# Interface chemistry of a minibinder against a PPOX class F420-dependent oxidoreductase

A tryptophan on a strand of the target, a PPOX class F420-dependent oxidoreductase, lies against the helix of a 67-residue minibinder. Nearby, the binder's sheet covers a leucine-rich target helix. All structures and all shifts in binding described here come from computation, and none has been checked by experiment.

Target sequence: MTTPRAPRAQADLDRLSAGKYVLLTTFRRDGRAVGTAVWVVRDGDALGAWTARDSGKVKRLRNSGRVTVAQCDARGNARGAAVAGHAELLDEAGTERYRGLIRRKFGVLGRLTLLGSRLRRGTGATIGIRIELTAPAEPERTDGANEPERPDPVG

Starting binder sequence: EEEVEVFTLSDNARFRFIKLTGSDNYLLEATFVDEDGTVTEEEYIITEDEFQSMLVMYRAFYGDDEQ

Here is the predicted structure of the unmutated complex.
Amino acid sequence: MTTPRAPRAQADLDRLSAGKYVLLTTFRRDGRAVGTAVWVVRDGDALGAWTARDSGKVKRLRNSGRVTVAQCDARGNARGAAVAGHAELLDEAGTERYRGLIRRKFGVLGRLTLLGSRLRRGTGATIGIRIELTAPAEPERTDGANEPERPDPVG
Amino acid sequence: EEEVEVFTLSDNARFRFIKLTGSDNYLLEATFVDEDGTVTEEEYIITEDEFQSMLVMYRAFYGDDEQ
């Protein structure tokens, strides 16, 4: 029997990739959160984004892959609960695959943006971000702040 | 027709957005300059939702400079 998490993980991926954007929250070295709205694509069991290599979010991800992801409107106002995840910066082959996903999902606007970004400093000026949503830590890991107040004898 | 926004995506790529009077649509004028100096212009009618999508992309590229 599959665990309930597999259906919920898939539901989160479906929900978060159903629209055009997500609020991607990354963290500074001092721990402070920075939220930025990004175009989102679905990459199988993960979410994907594509952005400028010299942006702050990429610099923060080089320090830490920890992220949260939430649905958002075009102004970046989050809607609904954020989901924890881990992000990795892709190499050029992975980034090129994500350019294809952007082109497919965003049509003409994707094509224009991809062309414009190439003319900025060539294709090396942008980078793909693969975001795997994480399940909460094992139940015993969160016995403190996240557990109900009622003590559980087993755990 | 009223110009509402101009993005310079790079020195070689500029997008102009012109709100079409009496409509929820915009004219997008995209101008590109190739390495050899050749200028290419493309025009599209886009929706308000598509305009907002471009704002999100632009801000993600150029509006995120916190360390």

Each design mutates the template, the best binder so far. Target residues are labelled as such; all others belong to the binder.

## The binder's tail and helix

Design 1 makes Glu66Trp in the tail, where the glutamate forms a backbone hydrogen bond with target Arg60. Computed binding is about unchanged, and the template stays. The tryptophan rests against target Ser55, Gly56 and Lys59, perhaps offsetting the lost bond.

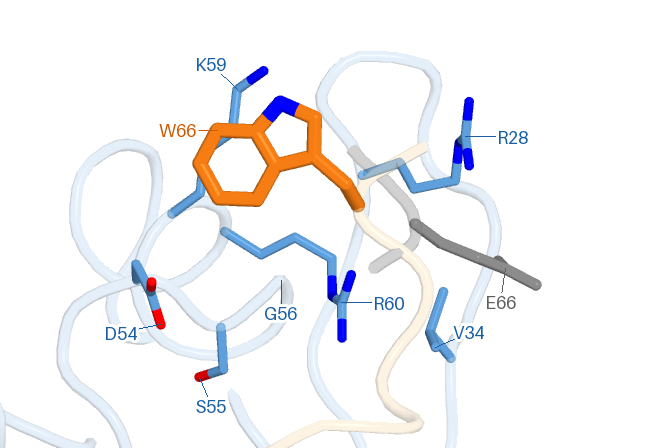
Glu66Trp near target Ser55, Gly56, Lys59 and Arg60, with the old side chain gray, the new one orange and target residues blue. In every panel, a dashed line is a polar contact in that particular model; the text counts only contacts that most of the models share.

Design 2 introduces Gln52Leu at a helix position touching target Ala74. It performs on a par with the template in silico and is not kept. Leucine retains the contact while Ser53 loses hydrogen bonds to target Lys20 and Tyr21, so added hydrophobicity seems to bring no net gain.

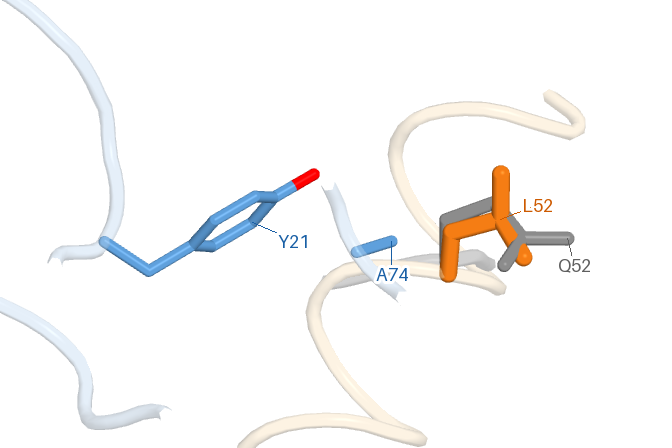
Gln52Leu beside target Tyr21 and Ala74.

## The sheet face and the end of the helix

Design 3 combines Phe32Trp, Ala60Val and Phe61Tyr. On strand 3, Phe32 covers target Leu112, Leu115, Gly116 and Leu119. In the helix, Ala60 makes backbone hydrogen bonds with target Thr51 and Lys57, and Phe61 meets target Trp50, Thr51, Ala52 and Thr126. Computed binding goes down sharply. Trp32 keeps only target Leu115 and Leu119, Val60 loses the backbone bonds, and Tyr61 shifts toward target Trp39 and Thr113. Crowding is plausible, but no single mutation can be blamed.

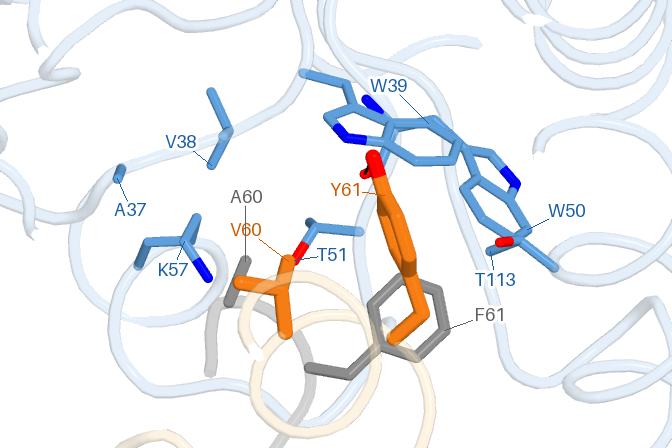
Phe61Tyr and Ala60Val among target Trp39, Trp50, Thr51 and Lys57.

Design 4 carries Glu50Gln, Val56Thr and Asp64Glu. In the helix, Glu50 touches target Leu109, and Val56 sits among target Tyr21, Ala37, Val38, Trp39 and Ala74. The tail's Asp64 forms salt bridges with target Lys57 and Arg60. Computed binding holds roughly level, and the template stands. Gln50 keeps its contact, Thr56 trades some packing for a hydrogen bond to the target Ala74 backbone, and Glu64 disengages. The salt bridges may be dispensable, or their loss compensated.

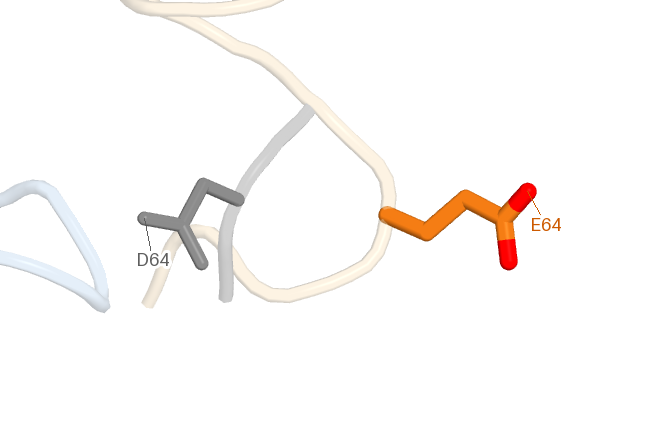
Asp64Glu with the old binder overlaid on the new pose, and no target residue near enough to draw.

Design 5 makes Phe32Glu over the target's leucines, plus Met54Phe and Met57Arg in the helix, where both methionines touch target Trp39. It underperforms in silico. Glu32 pairs with target Arg118, Phe54 meets target Thr113, and Arg57 lies against target Trp39, Trp50 and Thr113. Placing charges in largely nonpolar patches is a likely cost.

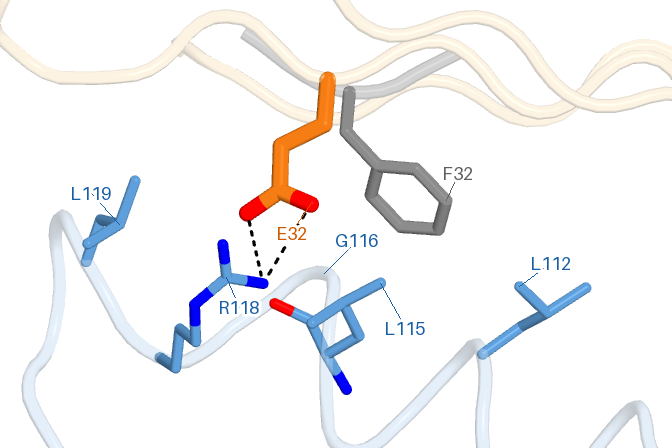
Phe32Glu facing target Leu112, Leu115, Arg118 and Leu119.

Design 6 joins Phe61Ser, Tyr62Phe and Asp64Asn, at residues whose target partners include Trp50, Arg120 and Lys57, respectively. Computed binding goes down. Ser61 only grazes target Thr51 and Ala52, and the other two lose steady contact, suggesting that too much interface is given up.

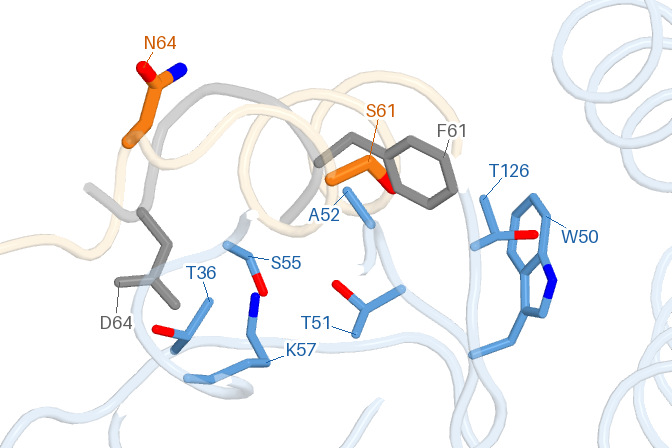
Phe61Ser and Asp64Asn near target Trp50, Thr51, Ala52 and Lys57.

Design 7 combines Ala13Ser, Asp34Ser and Ala60Val. In the sheet, Ala13 faces target Gly116 and Asp34 brushes target Leu119, while Ala60 supplies its backbone bonds. The design underperforms by a wide margin in silico. Ser13 scarcely reaches target Leu119, Ser34 has no lasting partner, and Val60 touches target Thr51 without those bonds. The parallel with design 3 suggests that branched valine obstructs a close backbone approach, though it is not tested alone.

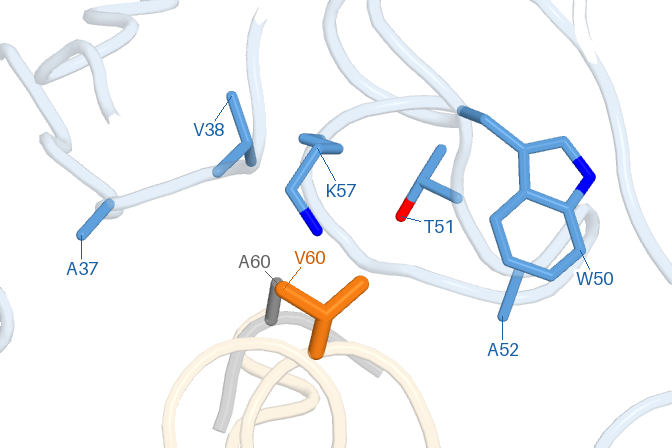
Ala60Val beside target Val38, Thr51 and Lys57.

Design 8 makes Phe61Asn, replacing the ring that meets target Trp50, Thr51, Ala52 and Thr126. Computed binding goes up, and this becomes the template. Asparagine hydrogen-bonds to target Thr51 and the target Ala52 backbone, although Asp49 and Ser53 lose polar links to target Lys20. A compact amide probably suits this strand's polar groups better than a ring does.

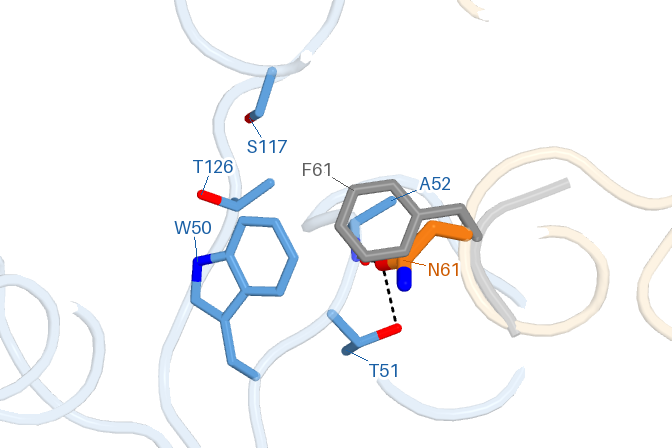
Phe61Asn against target Trp50, Thr51 and Ala52.

Design 9 carries Val33Ile, Met57Phe and Asn61Glu. Val33 on strand 3 skims target Leu119, Met57 touches target Trp39 and Thr113, and Asn61 bonds to target Thr51 and Ala52. Computed binding goes down steeply. Ile33 loses contact, Phe57 adds target Trp50 and Ser117, and Glu61 bonds instead to target Ser117 and Arg120. Losing the strand hydrogen bonds, or adding bulk at position 57, may outweigh these gains.

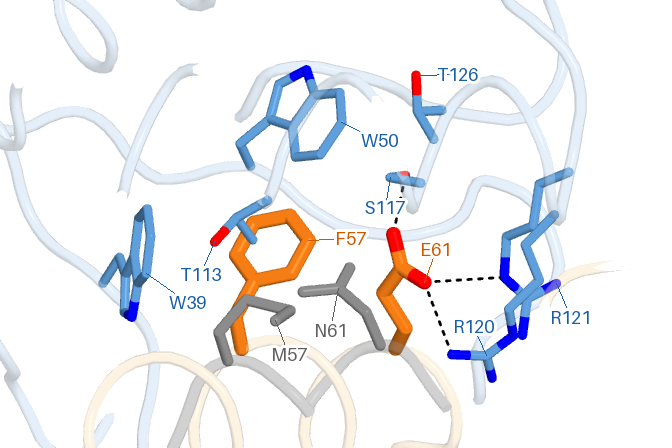
Asn61Glu and Met57Phe among target Trp39, Trp50, Ser117 and Arg120.

Design 10 places Ala13Ile on strand 2, where alanine now lightly contacts target Gly116. It strongly underperforms in silico. Isoleucine presses against target Gly116 and Arg120, while Leu9 loses target Gly116 and Met54 loses target Trp39. The larger side chain may act as a wedge between the proteins.

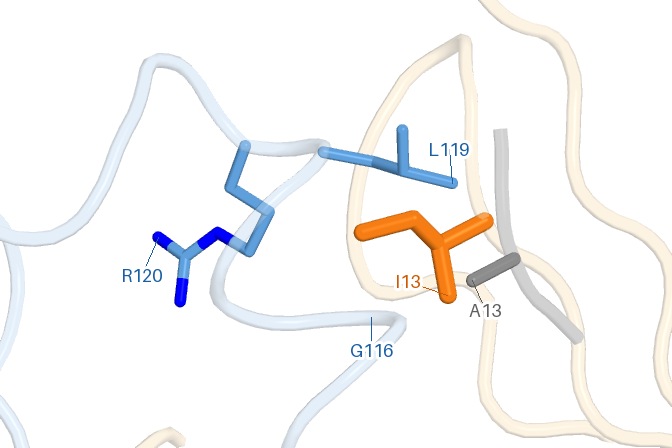
Ala13Ile opposite target Gly116, Leu119 and Arg120.

## The helix beside target Lys20 and Tyr21

Design 11 combines Tyr44Phe, Ser53Trp and Ala60Tyr. Tyr44 on strand 4 covers target Val108 and Leu112, Ser53 adjoins target Lys20, Tyr21 and Trp39, and Ala60 has a backbone bond with target Lys57. Computed binding goes down greatly. Phe44 keeps its partners and Trp53 extends to target Phe106 and Leu109, but Tyr60 exchanges its bond for contact with target Arg75. Bulk at position 60 is again a suspect.

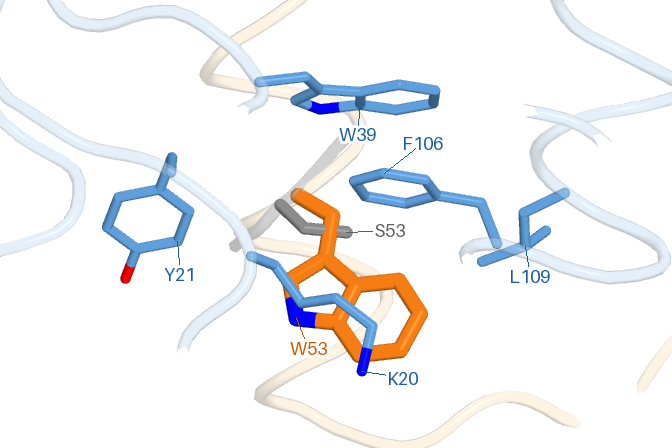
Ser53Trp among target Lys20, Tyr21, Trp39, Phe106 and Leu109.

Design 12 makes Glu50Asp, shortening a side chain that touches target Leu109. Computed binding is much the same, and the mutation is dropped. Aspartate keeps that contact and gains a salt bridge to target Lys20, which may be too exposed to matter.

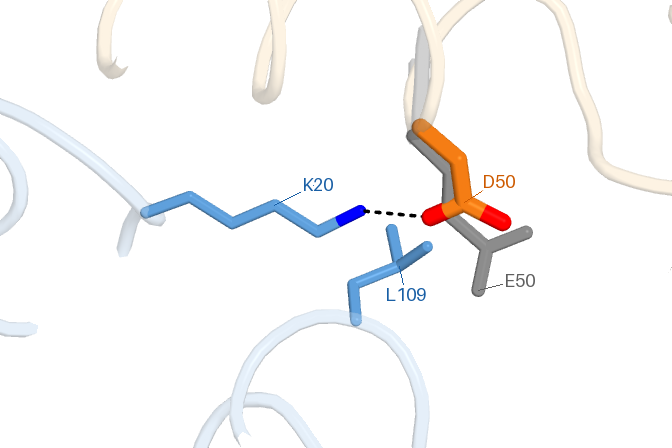
Glu50Asp with target Lys20 and Leu109.

Design 13 introduces Arg14Lys, Gln52Glu and Ser53Gln. Arg14 on strand 2 has no stable partner, Gln52 touches target Ala74, and Ser53 adjoins target Lys20 and Tyr21. The design outperforms the template in silico and replaces it. Lys14 stays free and Glu52 keeps its contact, while Gln53 additionally reaches target Leu109 and retains a backbone bond with target Trp39. That reach could explain the gain, but the mutations are not separated.

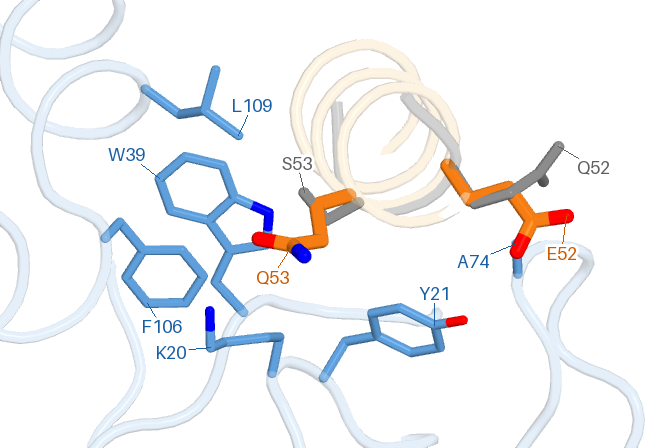
Ser53Gln and Gln52Glu near target Lys20, Tyr21, Ala74 and Leu109.

## The periphery and the target strand at Thr51

Design 14 carries Glu1Asn, Glu43Lys and Asp65His. Neither glutamate engages the target, whereas the tail's Asp65 now forms salt bridges with target Lys57 and Arg60. Computed binding hardly moves, and the template remains. The first two positions stay free and His65 merely brushes target Gly56, again suggesting that tail salt bridges contribute little.

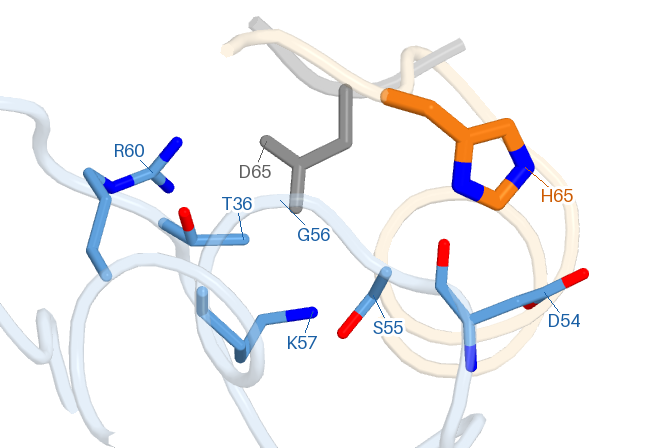
Asp65His near target Gly56, Lys57 and Arg60.

Design 15 tests Val33Ile alone, where valine skims target Leu119. It roughly ties with the template in silico and is not adopted. Isoleucine makes the same marginal contact, so design 9's loss probably arises from its other mutations.

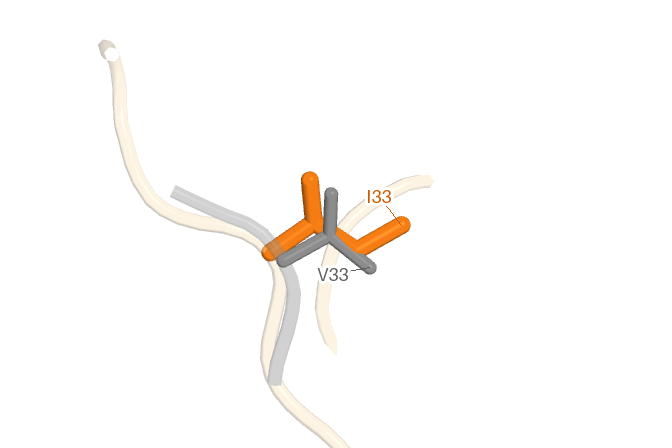
Val33Ile, with no target residue close enough to show.

Design 16 makes Asn61His, where asparagine touches target Thr51 and hydrogen-bonds to the target Ala52 backbone. Computed binding goes down. Histidine lies against target Trp50, Thr51 and Ala52 without that bond, supporting the inference that polar fit matters more here than ring packing.

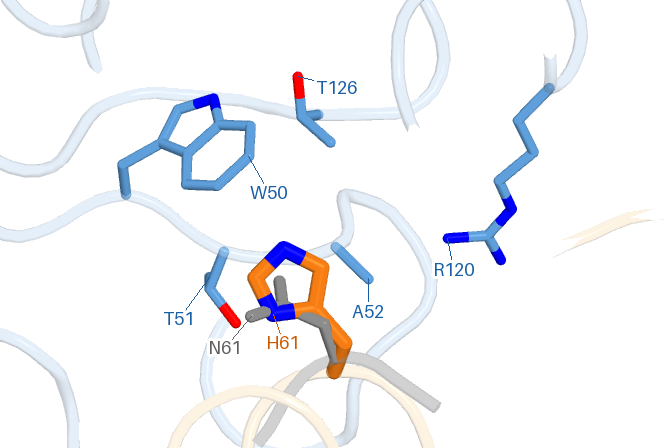
Asn61His beside target Trp50, Thr51, Ala52 and Arg120.

Design 17 combines Phe15Arg, Val56Ile and Asn61Asp. Phe15 on strand 2 touches target Leu112, Val56 nestles by target Tyr21 and Trp39, and Asn61 bonds to target Ala52. It underperforms severely in silico. The complex cannot be modelled reliably, so contacts offer no explanation.

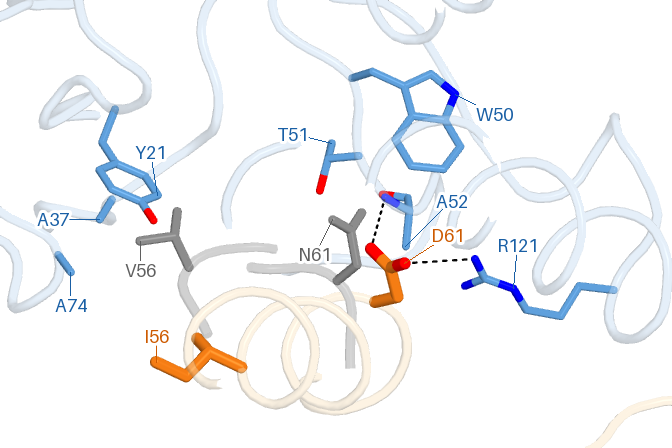
Asn61Asp and Val56Ile with target Tyr21, Thr51, Ala52 and Ala74.

## The whole interface

Design 13 is the best overall, carrying Arg14Lys, Gln52Glu, Ser53Gln and Phe61Asn. It far outperforms the starting binder in silico, and its interface is predicted with confidence.

Final binder sequence: EEEVEVFTLSDNAKFRFIKLTGSDNYLLEATFVDEDGTVTEEEYIITEDEFEQMLVMYRANYGDDEQ

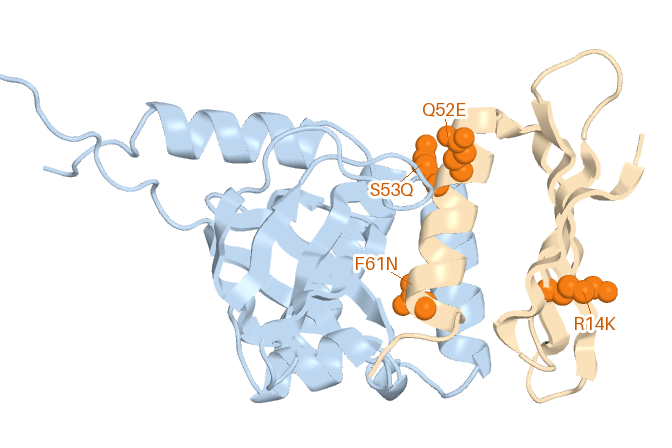
The final complex, with the target pale blue, the binder pale orange and side chains that differ from the start as orange spheres.

The predictions favor a nonpolar sheet face, with Phe15, Ala30, Phe32 and Tyr44 around target Leu112, and aliphatic side chains at helix positions 54, 56 and 57 against target Trp39. They favor asparagine at position 61, bonded to the target backbone, and possibly glutamine at 53. Position 13 appears to need a small residue, as does 60, although evidence for the latter comes only from combined mutations. Peripheral salt bridges seem to affect computed binding little. The changes to avoid are bulk at 13 or 60, rings at 61 and, less certainly, acids at 61 or charges within the nonpolar patches.